# Sequence changes in an antibody Fv against a Frankia regulatory protein

The target was a regulatory protein from Frankia, possibly a single domain of it: MRVIPVNETLLTNVVAVSTATPDVDLDGKPKANRDGLPVHVVQVAVTYNGDASLLKVKVAGEPPKVSVGVPVALVGLTGTQWAMTDRHGISWSAREIRPLPAAPPPAAPPAGKN

The starting Fv had these heavy (HC) and light (LC) chains, each numbered sequentially: VH: EVQLQESGPSLVKPSQTLSLTCSVTGDSVINLVLSWIRKFPGNKLEYMGYIFSEKLFKYHPSLKSRISITRDTSKNQYYLQLNSVTTEDTATYYCASNGLAVWGAGTTVTVSS VL: DIVLTQSPATLSVTPGDSVSLSCRASQSIGEYLHWYQQKSHESPRLLIKYADELVSGIPSRFSGSGSGTDFTLSINSVETEDFGMYFCQQAKEDIFTFGGGTKLEIK

Backbone model:
């Protein structure tokens, strides 16, 4: 499986820590996806299992309006494995990076209480 | 809703450390990004930095040698520490969240002998 | 650092007047410009985000325009509650900067 879907609901404290900037090649030329849509990158801080991580998340089409400290939803988050002769990693993409209002209250109460 | 309240001393002597607390209600600090901003006499605002977590934070370059922004999840508080203060650090200090959409009330600190 | 220059420093008006406040950036910041109001003894209040997006709960007499380096905050028919300080802020970079402010005062 080259493109791996991520369960975004397990991520907490999902926050932009950059604006959306054009994804560029080594010559500084803007990249586009397979459909010819422009691609942008947002640095997104996330928490999983108590650990903070910084993801460089690519999104195609209209760049999201986000800046440092703005909570976001990562919609359709995927990891794409890549490998070269002596290196490998994960490239992160989302169908949408959606700005959110102030963080909502804790999740709804569990089913079956009492 | 998230509410922020700054507290700390109103008077600090030069060369001492300024220590401020931002108390949070309506959400947990583990769900927030917190910034510190100060307003000098004469209405000049300065962004001091932010904290996401103990591993991810950023400070204004001019303050980097003197500033620390931390949090305590058990007390649901953030802290600002500014070392070696001078009269130039006299200001009203604010904590803010959500990309500066939510602000505390502010606390005025005077640095004077 | 991105420097924001606000003008005028003071604007004296009568309630009912319409006004425009200017903010100029030292380099292009795209649309990443926010506007705040601060009244005496209050914390700043976000009015406009991303140059032209009115924040929920802010009266529609406030509007913003501009992109790149030149930005304008407009108040259509100033009300007595609108007097105070107005600041612009760039959100393009990781460390934000603010303009020097415009004081809106009663004539």
């Amino acid at each position: 499986m080259r493109v791996i879907p991520v369960n975004e609901t397990l991520l907490t404290n999902v926050v932009a820590v950059s604006t959306a900037t054009p994804d560029v090649d080594l010559d500084g030329k803007p990249k586009a996806n397979r459909d010819g849509l422009p691609v942008h990158v947002v640095q997104v801080a996330v928490t999983y299992n108590g650990d903070a991580s910084l993801l460089k998340v690519k999104v195609a089409g209209e760049p999201p309006k986000v800046s440092v400290g703005v909570p976001v939803a990562l919609v359709g988050l995927t990891g794409t494995q890549w490998a070269m002769t002596d290196r490998h990693g994960i490239s992160w993409s989302a169908r949408e990076i959606r700005p959110l209002p102030a963080a909502p209250p804790p999740a709804a109460p569990p089913a079956g209480k009492n | 809703e998230v509410q922020l309240q700054e507290s700390g001393p109103s008077l600090v002597k030069p060369s001492q450390t300024l220590s401020l607390t931002c108390s949070v209600t309506g959400d947990s600090v583990i769900n927030l990004v917190l910034s510190w901003i100060r307003k000098f006499p004469g209405n000049k605002l300065e962004y001091m930095g932010y904290i996401f977590s103990e591993k991810l934070f950023k400070y204004h370059p001019s303050l980097k040698s003197r500033i620390s922004i931390t949090r305590d999840t058990s007390k649901n508080q953030y802290y600002l520490q500014l070392n070696s203060v001078t009269t130039e650090d006299t200001a009203t200090y604010y904590c803010a969240s959500n990309g500066l959409a939510v602000w505390g009330a502010g606390t005025t600190v005077t640095v004077s002998s | 650092d991105i420097v924001l220059t606000q003008s005028p420093a003071t604007l004296s008006v009568t309630p009912g007047d319409s006004v425009s406040l200017s903010c100029r950036a030292s380099q292009s910041i795209g649309e990443y410009l926010h506007w705040y109001q601060q009244k005496s003894h209050e914390s700043p209040r976000l009015l406009i985000k991303y140059a032209d997006e009115l924040v929920s709960g802010i009266p529609s007499r406030f509007s913003g325009s501009g992109s790149g380096t030149d930005f304008t905050l407009s108040i259509n028919s100033v009300e007595t509650e609108d007097f105070g300080m107005y600041f612009c802020q760039q959100a393009k970079e990781d460390i934000f900067t603010f303009g020097g402010g415009t004081k809106l005062e009663i004539k």

All structures and binding outcomes came from a model's prediction and assessment of each interface, not from measurement.

## HC Asn98Leu and LC Asp94Leu

HC Asn98 in CDR-H3 rested against target Pro71, while LC Asp94 in CDR-L3 grazed target Val17 and Val68. With leucine at both positions, the design ranked far lower than the starting Fv, which remained the parent sequence. No reliable complex was predicted, so neither change could be singled out.

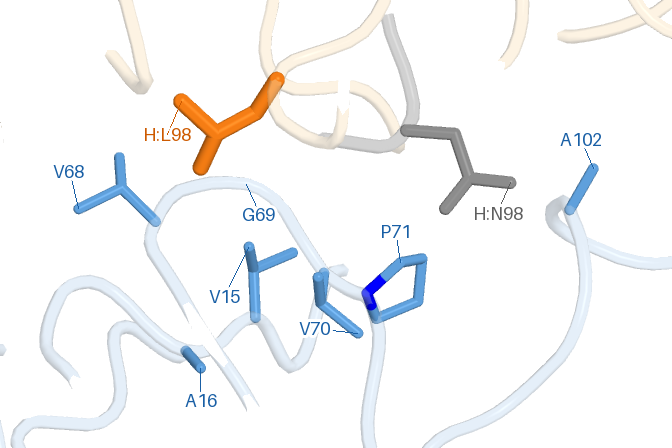
HC Asn98Leu is overlaid on the parent pose, with the old side chain gray, the new one orange and target residues, including Gly69 and Pro71, blue. In every panel, a dashed line is a polar contact in that particular model; a bond that most other predictions lack is treated as absent in the text.

## HC Asn98Arg and LC Glu31Gly

Arginine replaced HC Asn98 beside target Pro71, and glycine replaced LC Glu31, a CDR-L1 salt-bridge partner of target Lys65. The design came out far behind and could not be placed confidently. A bulky charge in CDR-H3, the missing carboxylate, or both may have been responsible.

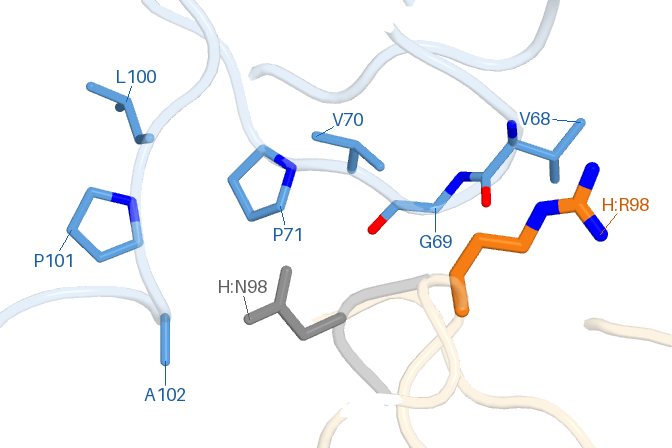
HC Asn98Arg is overlaid on the parent pose near target Gly69, Pro71 and Ala102.

## HC Leu34Trp and LC Asp94Thr

HC Leu34 in CDR-H1 had no persistent target contact, and LC Asp94 only brushed target Val17 and Val68. This design ranked higher and became the parent sequence. LC Thr94 settled against target Val68, and the HC Leu32 backbone gained a hydrogen bond to target Asn13. Threonine plausibly suited the valine surface better than a carboxylate, although HC Trp34, still outside the interface, could have helped indirectly.

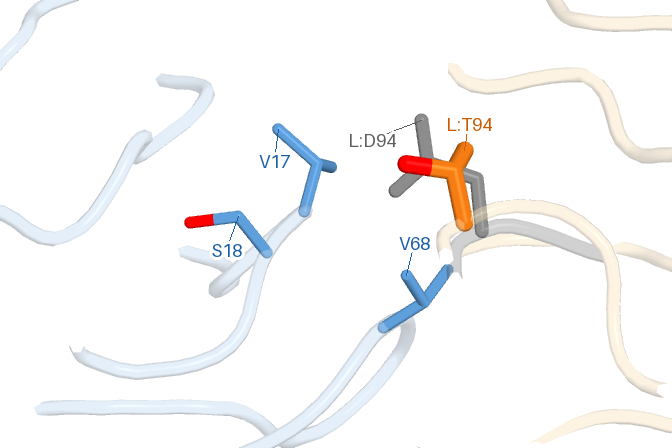
LC Asp94Thr is shown with target Val17, Ser18 and Val68.

## HC Phe52Leu and HC Ser53Ile

In CDR-H2, HC Phe52 covered target Asn13, Val15, Ala45, Val46 and Ala52, while HC Ser53 just reached the last of these. The pair fell behind the parent sequence. HC Leu52 retained only target Val15, and neighboring contacts disappeared. Packing between HC Ile53 and target Ala52 apparently could not replace the broad aromatic face.

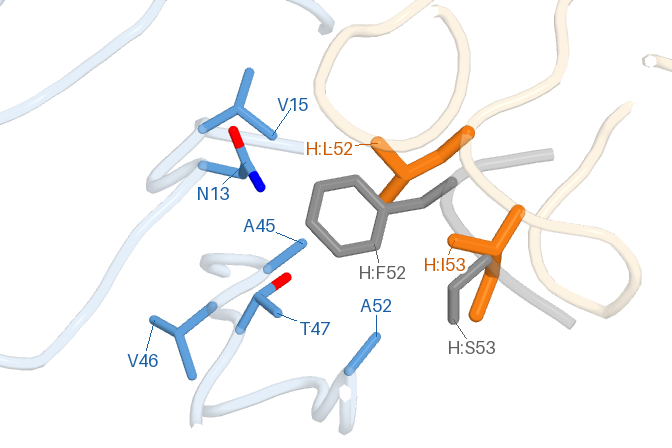
HC Phe52Leu and Ser53Ile are shown with target Val15, Ala45 and Ala52.

## HC Phe52Tyr and HC Asn98Val

HC Phe52 lay on the patch around target Val15, and HC Asn98 now touched target Ala102. Substituting both left the ranking essentially unchanged, and neither change was kept. HC Tyr52 preserved the ring contacts and added hydrogen bonds to target Asn13, Val46 and Thr47, while HC Val98 met target Gly69. The new bonds may merely have repaid the cost of burying a hydroxyl, or the changes may have cancelled.

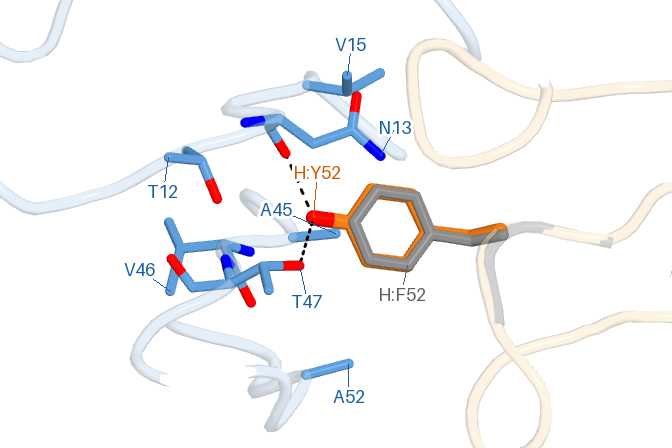
HC Phe52Tyr is shown near target Asn13, Val46 and Thr47, with the parent overlaid on the new pose.

## HC Tyr50Phe and LC Thr94Met

HC Tyr50 in CDR-H2 spanned target Val17 and Val68, the latter shared with LC Thr94. The design ranked lower. Both replacements still reached target Val68, but HC Phe50 lost target Val17 and HC Leu56 lost target Leu54. Either change might have disturbed the seating of CDR-H2.

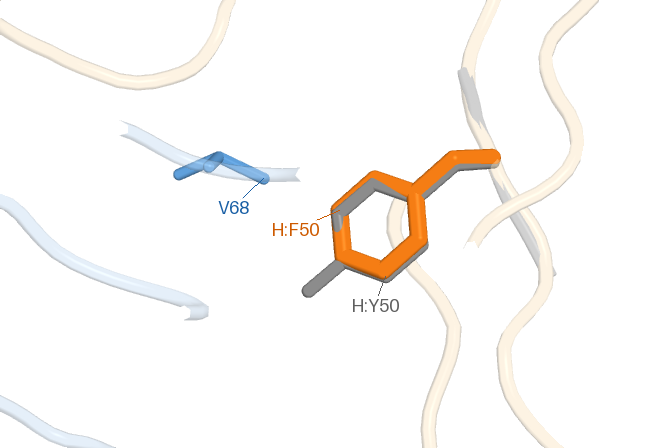
HC Tyr50Phe is shown beside target Val68, with the parent overlaid on the new pose.

## HC Phe52Ser and HC Asn98Trp

Serine replaced the HC Phe52 ring over target Val15 and Ala45, and tryptophan replaced HC Asn98 near target Ala102. The prediction put this design far behind, without a dependable binding mode. Uncovering the largely nonpolar patch and crowding CDR-H3 were both plausible causes.

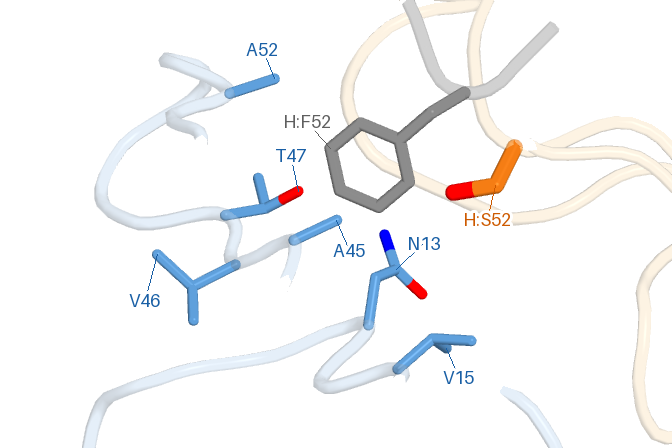
HC Phe52Ser is shown with target Asn13, Val15 and Ala45.

## HC Asn31Phe and LC Lys92Glu

HC Asn31 in CDR-H1 and LC Lys92 in CDR-L3 made glancing contact with target Asn13 and Thr19, respectively. The design ranked about level with the parent sequence and was not retained. HC Phe31 lay against target Asn13 and Asn114, and the LC Glu92 backbone hydrogen-bonded to target Thr19. HC Val33, however, lost its packing with target Val15 and Gly69, perhaps offsetting these gains.

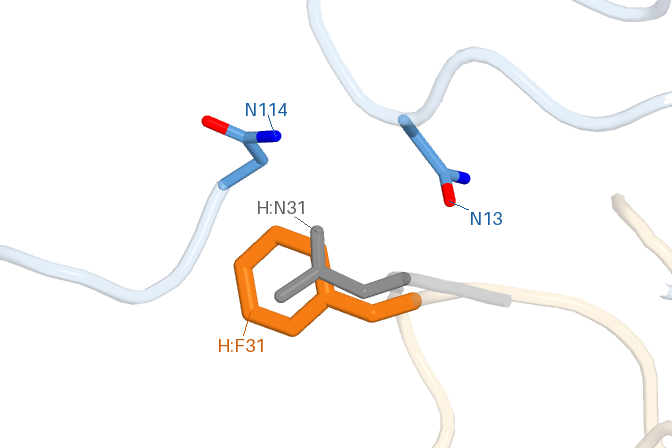
HC Asn31Phe is shown with target Asn13 and Asn114.

## LC Lys92Tyr and LC Glu93Gly

These adjacent charged residues skimmed the surface, LC Lys92 at target Thr19 and LC Glu93 at target Val68. Their replacement came out ahead, giving a new parent sequence. Both positions remained marginal. HC Leu32 gained packing with target Val15, whereas HC Val33 and LC Thr94 loosened. The contacts did not explain the gain, though glycine may have relaxed the loop.

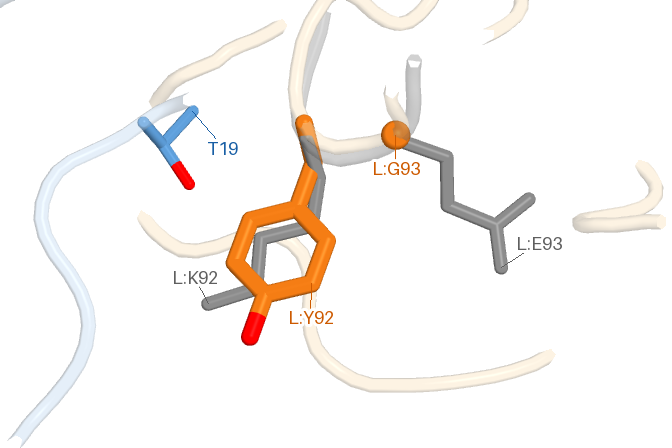
LC Lys92Tyr and Glu93Gly are shown with target Thr19.

## HC Val33Phe and LC Thr94Asp

HC Val33 lightly touched target Val15, Val17 and Gly69, as LC Thr94 did target Val17 and Val68. The design ranked lower. HC Phe33 pressed against target Val15, Val68 and Gly69, but HC Tyr50 lost target Val17. The ring may have displaced its neighbor, or restoring a charge beside the valines may have been costly.

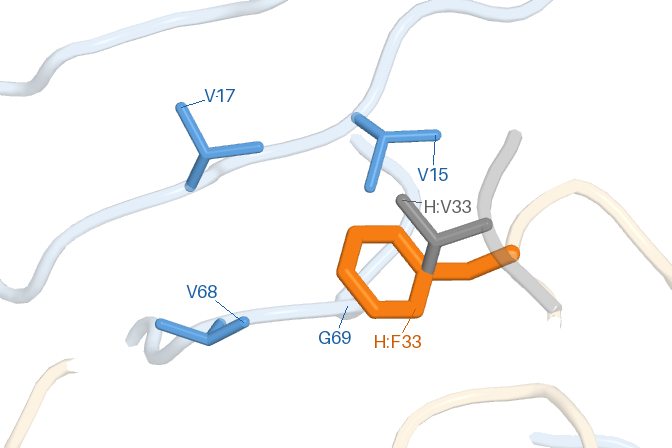
HC Val33Phe is shown near target Val15, Val68 and Gly69, with the parent overlaid on the new pose.

## HC Phe52Val and LC Ala91Ser

HC Phe52 bridged the target's Val15 loop and Ala45 strand, while LC Ala91 grazed target Thr19 and Ser67. This combination came out behind. LC Ser91 hydrogen-bonded to target Ser67, but HC Val52 scarcely reached the surface, suggesting that one polar contact could not compensate for the ring.

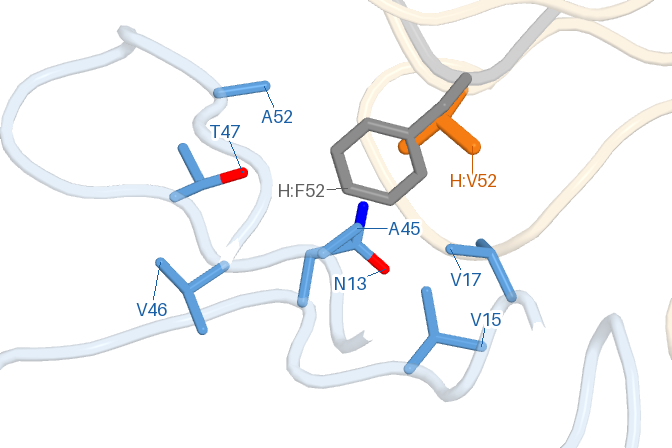
HC Phe52Val is shown with target Asn13, Val17 and Ala45.

## HC Lys58Leu and LC Tyr92Lys

HC Lys58 in CDR-H2 lacked a stable target contact, and LC Tyr92 brushed target Thr19. The ranking hardly moved, and the parent sequence stood. HC Leu58 remained uninvolved, while the LC Lys92 backbone hydrogen-bonded to target Thr19. Tyrosine therefore seemed dispensable here.

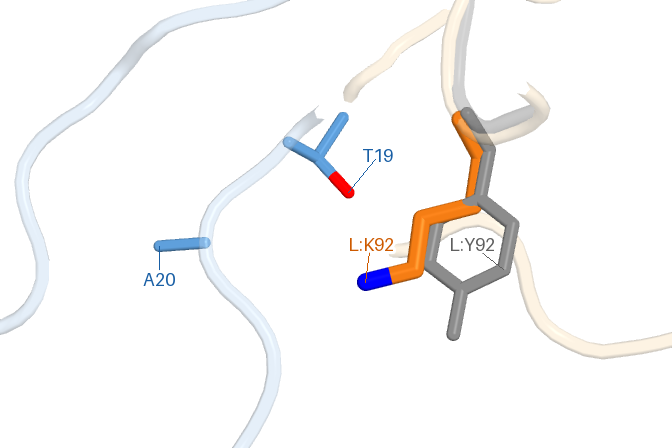
LC Tyr92Lys is shown with target Thr19 and Ala20.

## HC Phe52Tyr and LC Gly93Glu

HC Phe52 occupied its patch around target Ala45, and LC Gly93 sat just within reach of target Val68. The design came out roughly even and was not carried forward. HC Tyr52 again added hydrogen bonds to target Asn13, Val46 and Thr47, while LC Glu93 stayed peripheral. The preserved ring probably mattered most, although opposing effects remained possible.

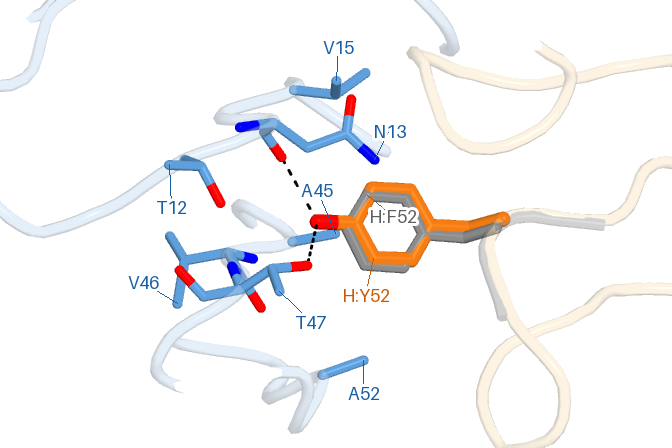
HC Phe52Tyr is shown with target Asn13, Val46 and Thr47.

## HC Asn31Leu and HC Leu32Ala

HC Asn31 grazed target Asn13, while HC Leu32 contacted target Asn13, Val15 and Pro71. The design ranked alongside the parent sequence, which was retained. HC Leu31 made no lasting contact, HC Ala32 lost target Pro71, and HC Ile30 lost its hydrogen bond to target Asn13. Renewed packing by HC Val33 and LC Thr94 may have compensated.

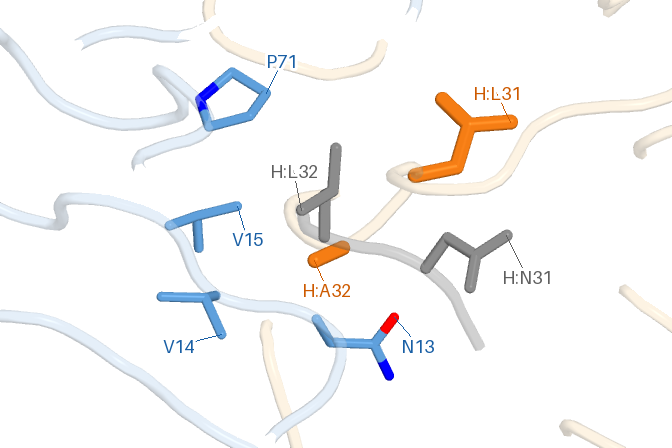
HC Asn31Leu and Leu32Ala are shown with target Asn13, Val15 and Pro71.

## HC Asn31Trp and LC Tyr92Trp

HC Asn31 and LC Tyr92 had only slight contact with target Asn13 and Thr19, respectively. With two tryptophans, the design ranked higher and became the parent sequence. Each indole lay against the residue its predecessor had grazed, although HC Leu32 lost target Val15. The larger rings probably filled out loose contacts, but their contributions were not separable.

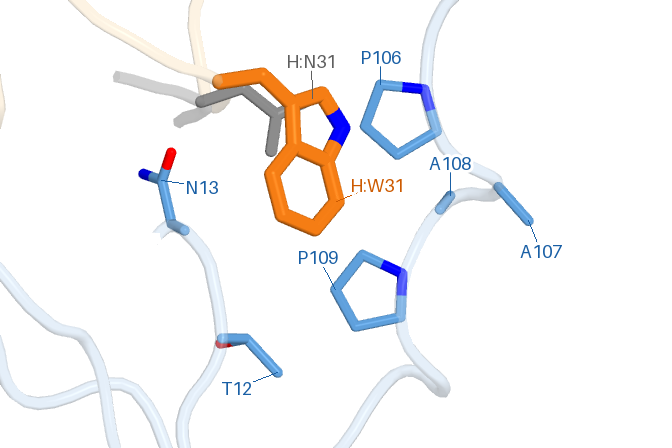
HC Asn31Trp is shown with target Thr12, Asn13 and Ala107.

## HC Asn98Val and LC Gly93Glu

HC Asn98 now hydrogen-bonded to the target Gly69 backbone, and LC Gly93 used its own backbone to bond with target Thr19. The design came out far behind. The pose shifted, HC Val98 only skimmed target Gly69, and LC Glu93 disengaged. Each change had been tolerated earlier alongside HC Tyr52, so the penalty may have reflected their combination, the absence of that tyrosine, or this parent's reliance on the lost bonds.

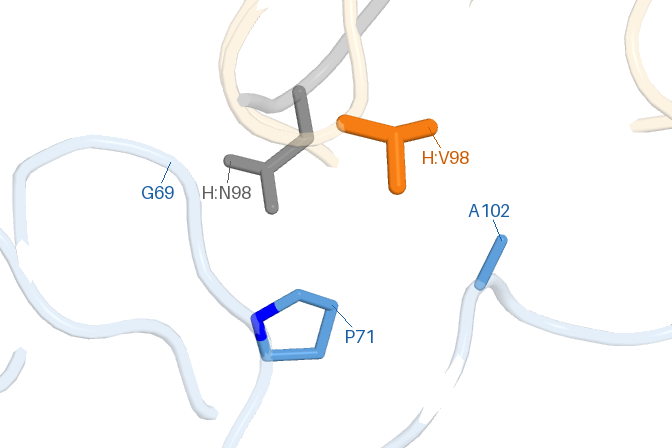
HC Asn98Val is shown near target Gly69 and Pro71, with the parent overlaid on the new pose.

## HC Phe52Leu and LC Tyr32Met

HC Phe52 still covered the target's Val15 patch. LC Tyr32 in CDR-L1 lay across target Thr19, Lys65, Val66 and Ser67, hydrogen-bonding to that valine's backbone. Replacing both rings lowered the ranking. HC Leu52 kept target Val15 and Ala45, and LC Met32 kept only target Lys65, suggesting that aliphatic side chains covered too little surface.

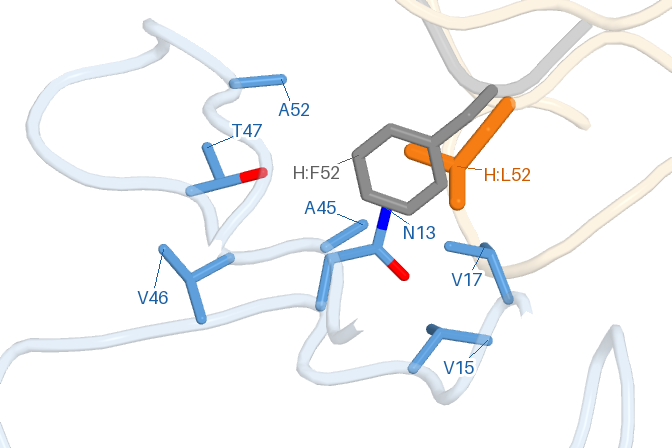
HC Phe52Leu is shown with target Val15, Ala45 and Ala52.

## HC Val33Pro and HC Phe52Asn

HC Val33 lightly contacted target Gly69, and HC Phe52 extended from target Asn13 to target Ala52. The design ranked far lower, and no trustworthy complex emerged. Asparagine was probably too small and polar for the patch, while proline may have distorted CDR-H1.

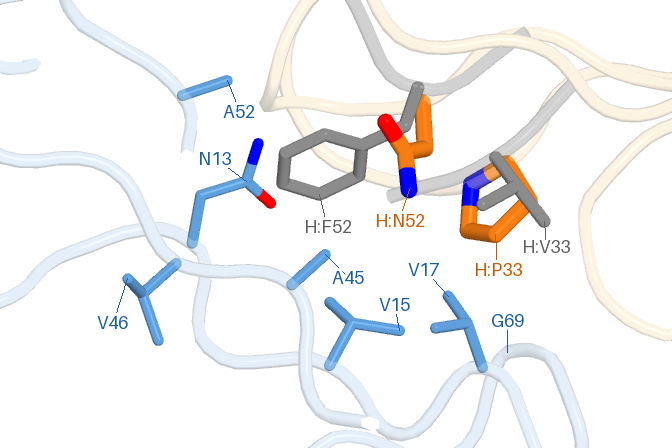
HC Val33Pro and Phe52Asn are overlaid on the parent pose near target Val15, Ala45 and Gly69.

## The resulting sequence and what the predictions favored

The best design combined HC Asn31Trp and Leu34Trp with LC Lys92Trp, Glu93Gly and Asp94Thr. It ranked far higher than the starting Fv, with a confidently predicted interface.

Its sequence was: VH: EVQLQESGPSLVKPSQTLSLTCSVTGDSVIWLVWSWIRKFPGNKLEYMGYIFSEKLFKYHPSLKSRISITRDTSKNQYYLQLNSVTTEDTATYYCASNGLAVWGAGTTVTVSS VL: DIVLTQSPATLSVTPGDSVSLSCRASQSIGEYLHWYQQKSHESPRLLIKYADELVSGIPSRFSGSGSGTDFTLSINSVETEDFGMYFCQQAWGTIFTFGGGTKLEIK

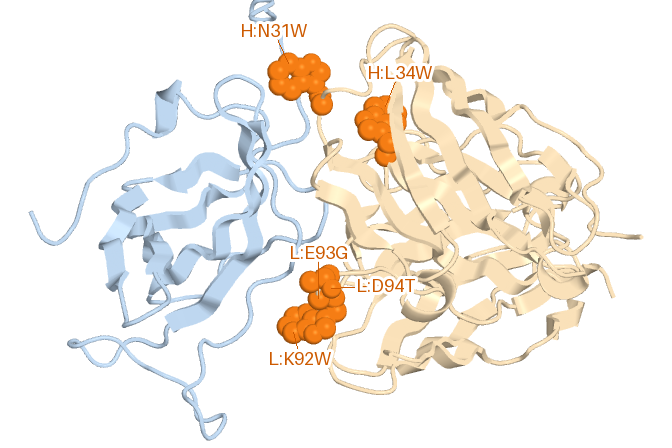
The whole final complex is shown with the target pale blue, the binder pale orange and the changed side chains as orange spheres.

The predictions favored aromatic coverage of the target's small side chains: phenylalanine or tyrosine at HC 52 over target Val15 and Ala45, HC Tyr50 and LC Phe96 at target Val68, and LC Tyr32 along target Lys65 to Ser67. Tryptophans at HC 31 and LC 92 were favored as a pair.

Polar contacts completed the modelled interface. The CDR-H1 backbone bonded to target Asn13, HC Asn98 to target Gly69, LC Gly93 to target Thr19 and LC Tyr50 to target Ser67, while LC Glu53 formed a salt bridge with target Lys65. Small, uncharged residues at LC 93 and 94 appeared to suit this arrangement.

The predictions disfavored designs with nonaromatic residues at HC 52, bulky residues at HC 98, phenylalanine or proline at HC 33, or leucine, methionine or aspartate at LC 94. Because changes always came in pairs, these single-position preferences remained inferences, best supported for the ring at HC 52.